The target was a PUA domain-containing protein from a Nitrososphaeria archaeon, possibly a single domain of it. Its site consisted mostly of strands and loops, with charged and hydrophobic side chains intermixed.

Target sequence: MAKTELLDIVRMVADYQFGNNVGPRMFPEDTVIEVSKKTGRPRYILLYGRLLATLRSSDGMLALTIDGGERLAEIIEWPRFRVVVHDACLDKVLKMKIVRVDWIKEVDRLLHPNEEVLVCTSDKRLIGVGKTQVSGQTILSSKRGTAVKVRDLKEEY

Starting nanobody: QVQLVESGGGLVQAGGSLRLSCAASGFTISDYNNHWYRQAPGKEREWVAAIVLIGGSIHYADSVKGRFTISRDNAKNTVYLQMNSLKPEDTAVYYCNVDKRTMGRSGPEYWGQGTQVTVSS

Computed backbone of the complex, before any changes:
């Protein structure tokens, strides 16, 4: 598969997953895409030697690294794809690598279960990336339960 | 205490070769992504090459592909940049950089002090 075709594919996935015109902004021309040698499909998406995302074989969607999450945050409008944790709960998030419903101050109401999500502080700083367990609407209406399984966290915030 | 020390820079004629070393102390260099960057006078710092933790893959900037080779010696805790077919445009201060921004928690990022490479025509 040609280099330009690989770039177009991952850009289209980002457009589908995160919104119109996210793909070209997230993955510029300098983006490097490594393919699985077994399947020939895109696997790792890098920019300037840093991994931004992986393409999941299970559903064909992007799983973000912290670097990828930071790029996405500069592109998409607040509060799309975000959960905001109460400051008093940040240490719990770090320790447990989850975000409980009752720890959330603000959330994107349009989130679906099993979506990539950015975990933020009250002053809008990114601290982690992960995957929703329930919808944004369920987060707003529920008093307990796990809302996000955190995949990666910043060392400091 | 954590330290990265670059060495191997110097003055070389166009078409020549140099090998840069980046020796790590206080941590295991193979637990991190390993990068080389460079900064020419009056220009922004630019990325040159990387060994990426996930997948173990090696990547180069287009301007150095086929001429530069990044490698690592885990026993010596050292990353190298072999620079061949040098051009005056390669003149810069070269920096090594490590980070641990994959797989679970984000880790620290460290920079070396830099080593000067000057390519005369």
């Amino acid at each position: 598969m040609a280099k330009t075709e690989l770039l177009d594919i991952v850009r289209m996935v980002a457009d589908y997953q995160f919104g119109n015109n996210v793909g070209p902004r997230m993955f510029p021309e300098d983006t490097v895409i490594e393919v699985s040698k077994k399947t020939g499909r895109p696997r790792y998406i890098l920019l300037y030697g840093r991994l931004l995302a992986t393409l999941r074989s299970s559903d064909g969607m992007l799983a973000l690294t912290i670097d990828g999450g930071e790029r996405l945050a500069e592109i998409i409008e607040w509060p799309r794809f975000r959960v905001v944790v109460h400051d008093a709960c940040l240490d719990k998030v770090l320790k447990m690598k989850i975000v409980r419903v009752d720890w959330i101050k603000e959330v994107d109401r349009l989130l679906h279960p099993n979506e990539e999500v950015l975990v933020c502080t009250s002053d809008k700083r990114l601290i982690g990336v992960g995957k929703t367990q329930v919808s944004g609407q369920t987060i707003l209406s529920s008093k307990r339960g796990t809302a996000v399984k955190v995949r990666d966290l910043k060392e400091e915030y | 205490q954590v330290q990265l020390v670059e060495s191997g820079g110097g003055l070389v004629q166009a078409g020549g070769s140099l090998r840069l070393s980046c020796a790590a102390s206080g941590f295991t260099i193979s637990d991190y992504n390993n990068h080389w960057y460079r900064q020419a006078p009056g220009k922004e710092r630019e990325w040159v090459a990387a060994i990426v933790l996930i997948g173990g893959s090696i990547h180069y900037a287009d301007s150095v592909k086929g001429r530069f080779t990044i490698s690592r010696d885990n026993a010596k805790n050292t990353v190298y940049l072999q620079m061949n077919s040098l051009k005056p445009e390669d003149t810069a201060v070269y920096y090594c950089n490590v980070d641990k921004r994959t797989m679970g928690r984000s880790g620290p990022e460290y920079w070396g002090q830099g080593t000067q490479v000057t390519v005369s025509s």

Numbering runs sequentially along each chain, without an antibody scheme. All structures and binding effects here were model predictions, and experiments might show otherwise. The starting nanobody, the first running best, could not be placed reliably on the target.

Round 1 introduced Ile54Trp+Pro108Lys, in the nanobody's CDR2 and CDR3 respectively, and was predicted to destabilize the complex. Neither design had a dependable pose, so contacts offered no explanation. The starting sequence stayed.

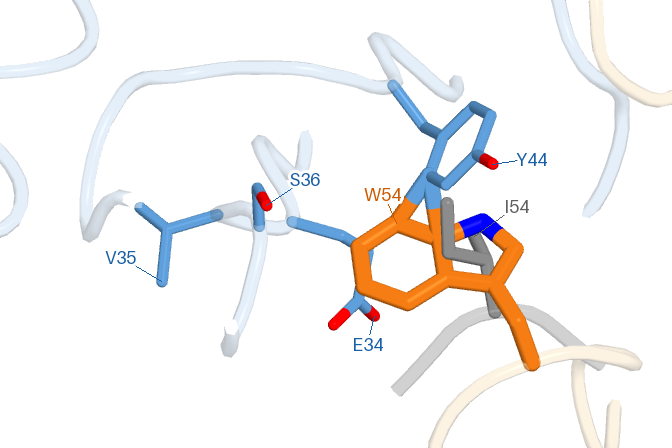
Ile54Trp near target Glu34, Val35, Ser36 and Tyr44, with the old binder laid onto the new pose (old side chain gray, new orange, target residues blue). Dashes in these pictures mark polar contacts in a single prediction; some don't hold up in repeat predictions, and the text doesn't count them.

In round 2, Asp99Asn in CDR3 was predicted to stabilize the complex greatly, and it became the running best. A credible pose emerged, with Asn99 just grazing target Arg50. So slight a contact did not explain the gain, although removing a charge at nearly constant size may have helped the loop settle.

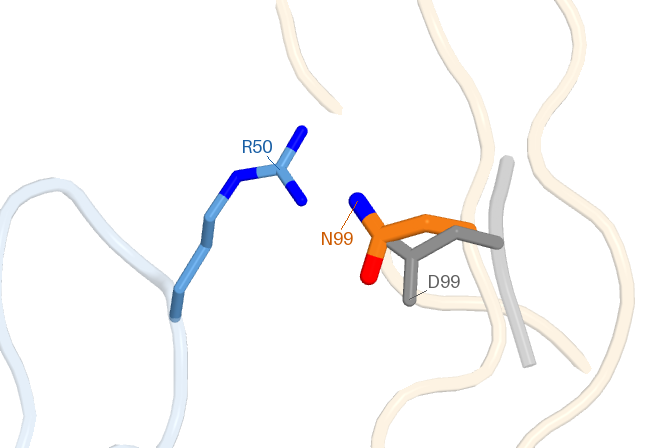
Asp99Asn beside target Arg50.

Round 3, His59Arg+Glu109Arg, was predicted to destabilize the complex severely and was discarded. His59 in CDR2 had rested against target Val32, and Glu109 in CDR3 had formed a salt bridge with target Arg50. With the two arginines, the pose became uncertain. Reversing the charge facing Arg50 was a plausible cause, but the mutations were not separated.

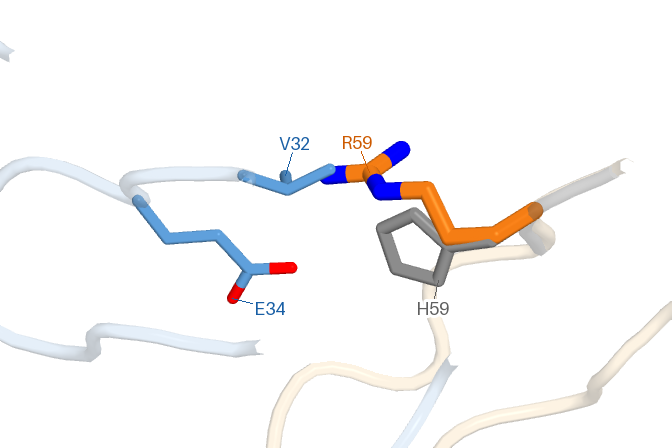
His59Arg near target Val32 and Glu34, with the variant laid onto the earlier design's pose.

The CDR3 pair Met103Val+Arg105Asn, in round 4, was predicted to stabilize the complex and was carried forward. Met103 had spread across target Leu51, Thr54, Ala63, Leu64, Thr65 and Arg151, whereas the shorter valine kept Thr54, Ala63 and Arg151. Arg105 had only brushed target Asp152, but Asn105 and the binder's Gly104 now made backbone hydrogen bonds to it. A better-seated loop may have outweighed the reduced packing, though neither mutation could be credited alone.

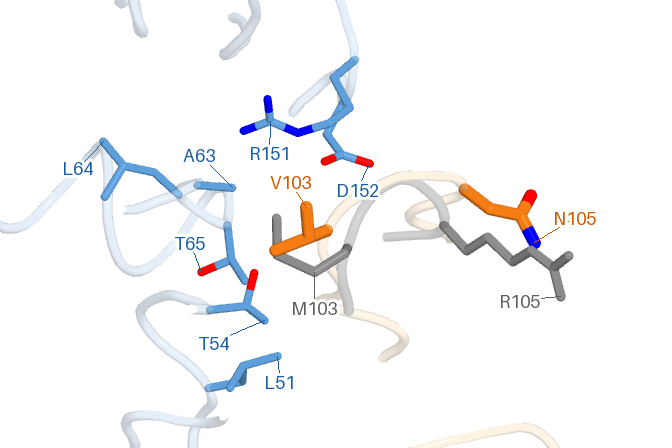
Met103Val+Arg105Asn with target Thr54, Ala63, Arg151, Asp152 and neighboring residues.

Asn99Gln, in round 5, was predicted to destabilize the complex sharply and was dropped. The longer amide reached target Arg50, packing against it and forming a hydrogen bond. However, binder His35 lost its hydrogen bond to the backbone of target Gly49, and binder Arg101 stopped packing against target Asp67. The extra length probably disturbed interactions worth more than those it added.

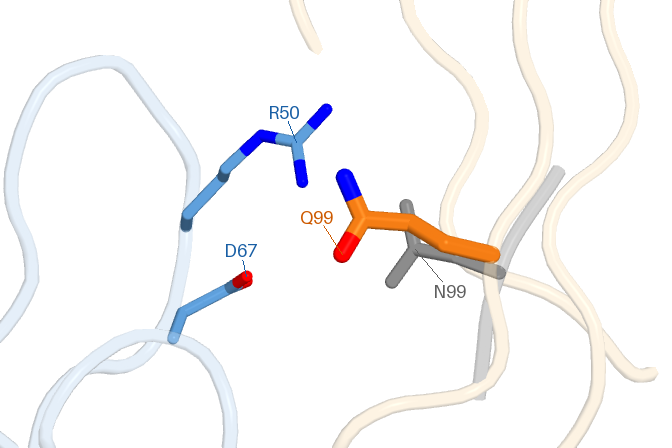
Asn99Gln with target Arg50 and Asp67.

Round 6 tried Gly107Glu in CDR3, which was predicted to leave stability essentially unchanged. Glycine had lightly touched target Glu156, and glutamate found no lasting partner, suggesting that the position contributed little. The running best kept glycine.

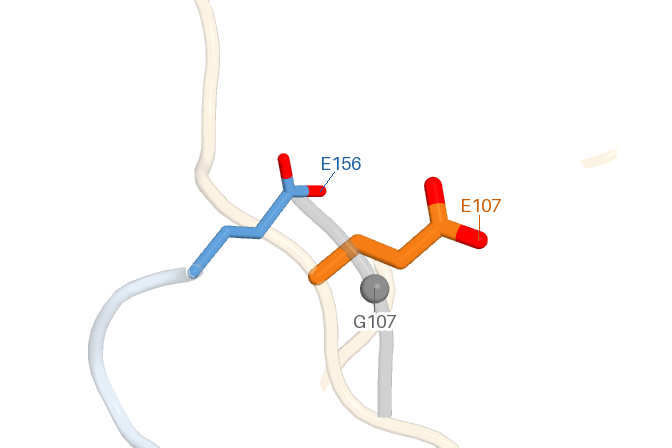
Gly107Glu near target Glu156.

In round 7, Val103Phe was predicted to destabilize the complex, so valine stayed. Phenylalanine still met target Ala63 and Arg151 but lost Thr54. The rigid ring may have fitted this patch less well than a compact aliphatic side chain.

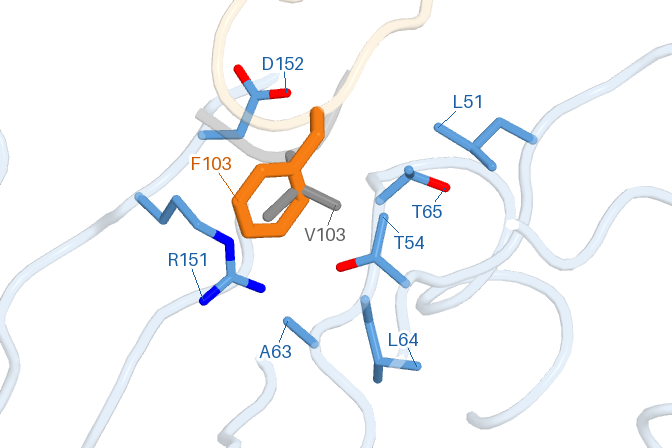
Val103Phe with target Thr54, Ala63, Arg151 and their neighbors.

Round 8 combined His35Phe+Val103Thr, which was predicted to destabilize the complex greatly and was set aside. His35 in CDR1 had lain against target Gly49 and Arg50 and hydrogen-bonded to the Gly49 backbone, a bond phenylalanine's ring cannot make. Threonine brought a hydroxyl to where valine had packed against target Thr54, Ala63 and Arg151. No reliable pose remained, and either mutation could have been responsible.

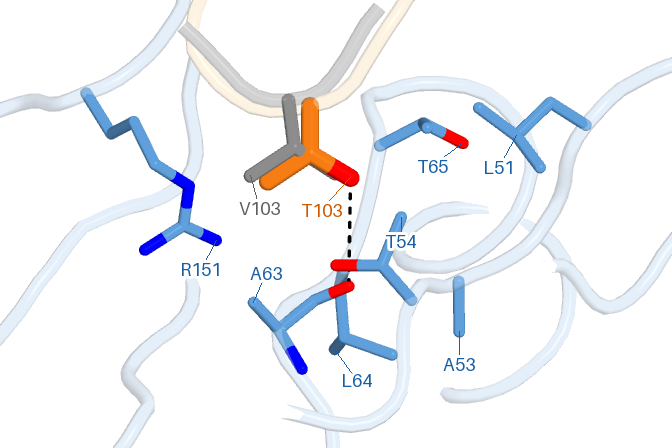
Val103Thr amid target Thr54, Ala63, Arg151 and nearby residues.

Pro108Lys, tested alone in round 9, was predicted to destabilize the complex and was not kept. Proline had leaned on target Glu156, but lysine made no steady contact despite its complementary charge. Binder Ser106 also lost a hydrogen bond to target Asp152, so proline's rigidity may have helped hold the loop in place.

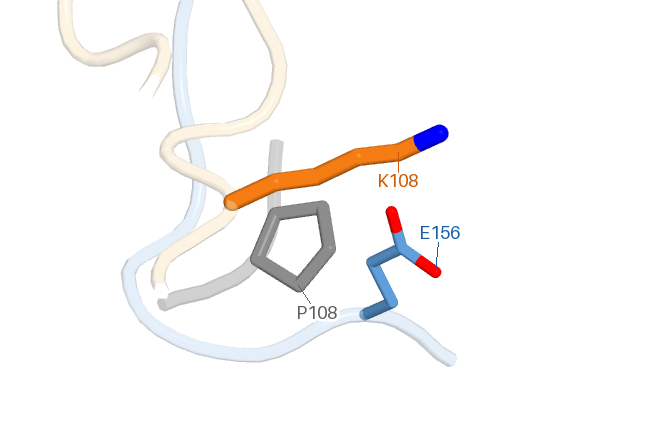
Pro108Lys near target Glu156.

Round 10, Thr102Lys in CDR3, was predicted to destabilize the complex, and threonine stayed. Both residues only skimmed target Leu51, Thr65 and Asp152. The difference appeared at binder Ser106, which abandoned target Asp152 for Leu153. The long, charged lysine may have shifted the loop.

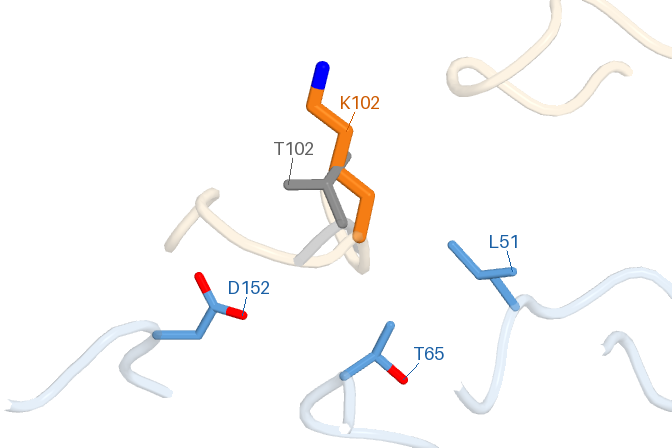
Thr102Lys with target Leu51, Thr65 and Asp152.

For Pro108Val+Glu109Asp, in round 11, the prediction was a large destabilization of the complex, and the pair was rejected. Valine lost proline's contact with target Glu156, while aspartate preserved the salt bridge to target Arg50. Binder Trp47 and Ala50 stopped packing against target Gly49, as did binder Arg101 against target Asp67. Either losing proline or shortening the acid could have pulled the interface out of alignment.

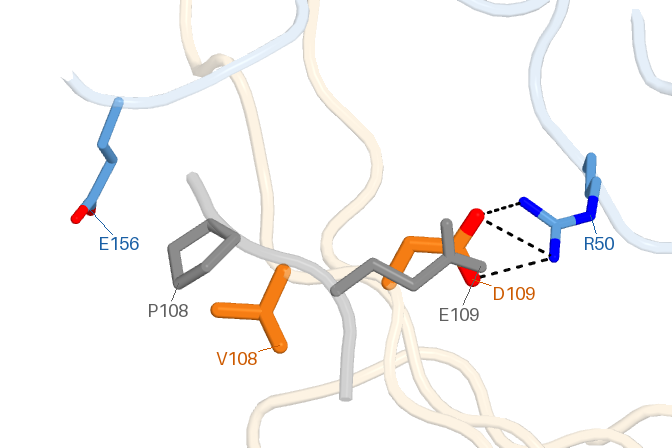
Pro108Val+Glu109Asp with target Arg50 and Glu156.

In round 12, Gly55Gln in CDR2 was predicted to stabilize the complex and joined the running best. Glycine had made no persistent contact. Glutamine hydrogen-bonded to target Glu34 and the backbones of Val35 and Lys37, nestled against Ser36, Lys37 and Tyr44, and bonded to Lys37 through its own backbone. A long amide, able both to donate and to accept hydrogen bonds, seemed well suited to this polar stretch.

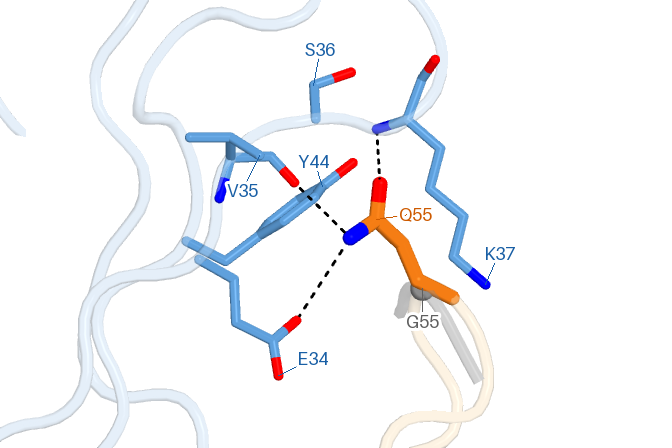
Gly55Gln with target Glu34, Val35, Ser36, Lys37 and Tyr44.

Round 13 brought Arg101Tyr in CDR3, which was predicted to destabilize the complex and was discarded. Although close to the like-charged target Arg50, arginine had packed against Ile66 and Asp67 and formed a salt bridge with Asp67. Tyrosine contacted only target Leu51, and binder Ser106 again let go of target Asp152. The salt bridge and packing apparently outweighed any repulsion.

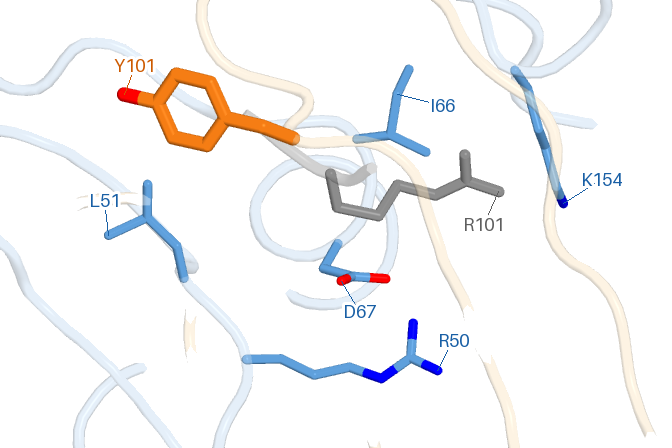
Arg101Tyr with target Arg50, Leu51, Ile66 and Asp67.

Ser57Ala in CDR2, the mutation of round 14, was predicted to destabilize the complex, so serine remained. Its hydroxyl had hydrogen-bonded to target Glu34, which alanine merely grazed. Losing that bond was the likeliest cause, and new packing between binder Ile54 and target Leu51 did not compensate.

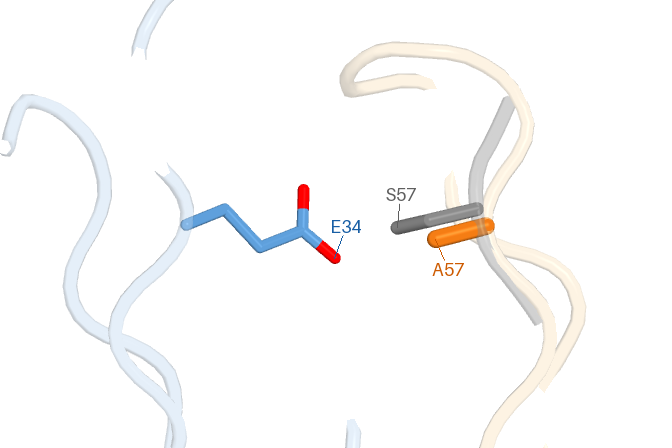
Ser57Ala beside target Glu34.

In round 15, Val52Gln in CDR2 made little predicted difference to stability and was not adopted. Glutamine kept valine's contact with target Leu46 and added a hydrogen bond to the Gly49 backbone. Meanwhile, binder Trp47 lost its bond to the backbone of target Tyr48, and binder Ala50 lost contact with Gly49. The gain and losses seemed to cancel.

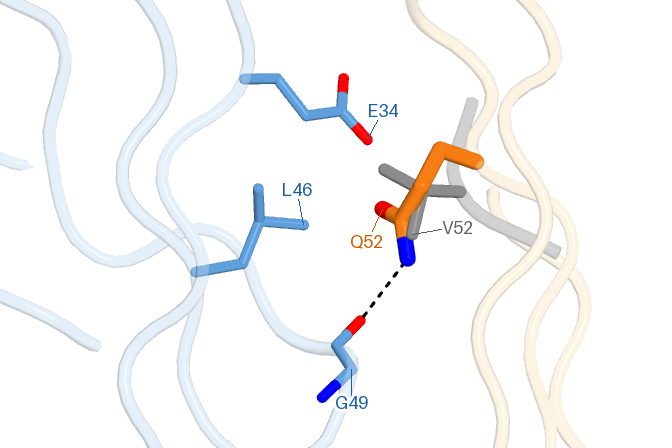
Val52Gln with target Glu34, Leu46 and Gly49.

Round 16, Thr102Ile, was predicted neither to stabilize nor to destabilize the complex appreciably, and threonine was retained. Isoleucine made the same glancing contacts with target Leu51, Thr65 and Asp152. Set beside the lysine result, this suggested that an uncharged, beta-branched residue suited the position, with or without a hydroxyl.

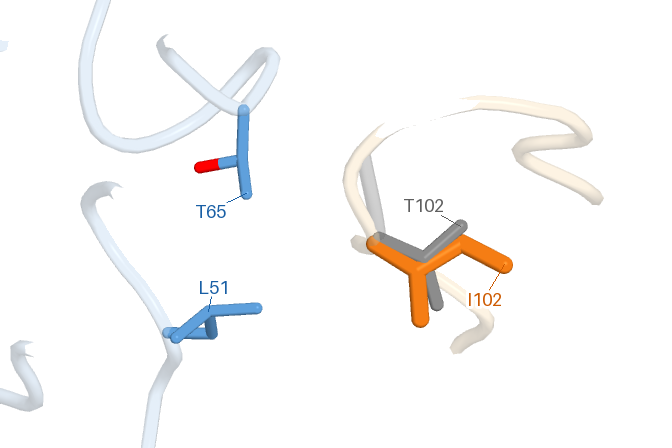
Thr102Ile near target Leu51 and Thr65.

With Gly104Asp in round 17, predicted stability was about the same, and glycine stayed. Aspartate gave up the backbone hydrogen bond to target Asp152 and lay against Arg151 instead, while a few packing contacts elsewhere disappeared. Proximity to that positive side chain may have offset the losses.

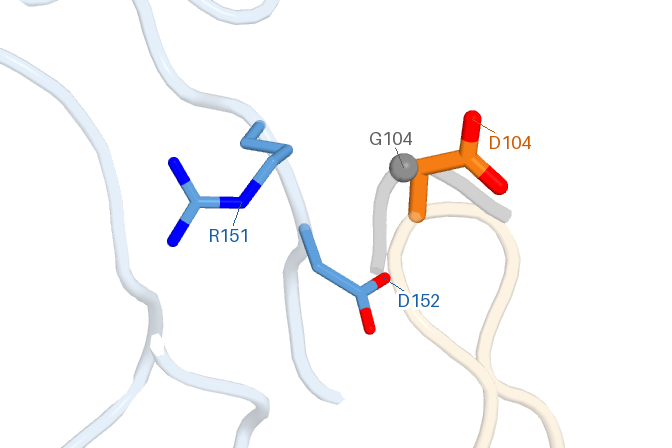
Gly104Asp with target Arg151 and Asp152.

Round 18 tested Glu109Leu, which was predicted to destabilize the complex and was dropped. Leucine could not maintain the salt bridge with target Arg50 and found no other steady partner. The pose shifted, and binder Arg101 left target Ile66, suggesting that the bridge had helped orient the nanobody.

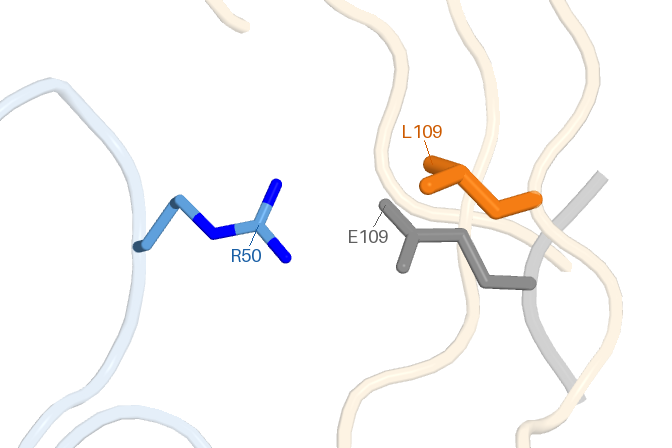
Glu109Leu near target Arg50.

The best design overall carried Gly55Gln+Asp99Asn+Met103Val+Arg105Asn. It was predicted to form a far more stable complex than the starting nanobody, with a confidently modelled interface.

Its sequence: QVQLVESGGGLVQAGGSLRLSCAASGFTISDYNNHWYRQAPGKEREWVAAIVLIQGSIHYADSVKGRFTISRDNAKNTVYLQMNSLKPEDTAVYYCNVNKRTVGNSGPEYWGQGTQVTVSS

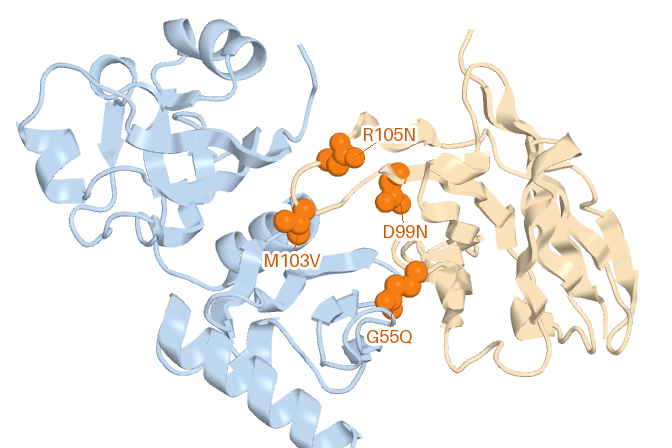
The whole final complex, with the target pale blue, the binder pale orange and side chains that differ from the start as orange spheres.

Taken together, the predictions favored a binder that engaged three regions of the target. Around target Tyr48, Gly49 and Arg50, they favored glutamate at binder position 109 and the short, neutral asparagine at 99, supported by hydrogen bonds from binder His35, Tyr37 and Trp47. Close by, binder Arg101 supplied a positive partner for target Asp67.

Around target Glu34, they favored hydrogen-bonding side chains in CDR2, namely Gln55, Ser57 and His59, with binder Val52 and Ile54 covering target Leu46 and Tyr44. Near target Ala63, Arg151 and Asp152, they favored a compact hydrophobic residue at binder position 103, followed by a loop whose residues 104 to 106 offered backbone hydrogen bonds to Asp152, with proline retained at 108.

The choices to avoid, by these predictions, were aspartate or glutamine at binder position 99, an aromatic ring at 101 or 103, lysine at 102 or 108, and removal of the hydroxyl at 57 or the acid at 109. Positions 52, 102, 104 and 107 each tolerated a substitution without predicted benefit. A new contact was favored when it added to the existing network, and tended to gain nothing when it displaced other bonds.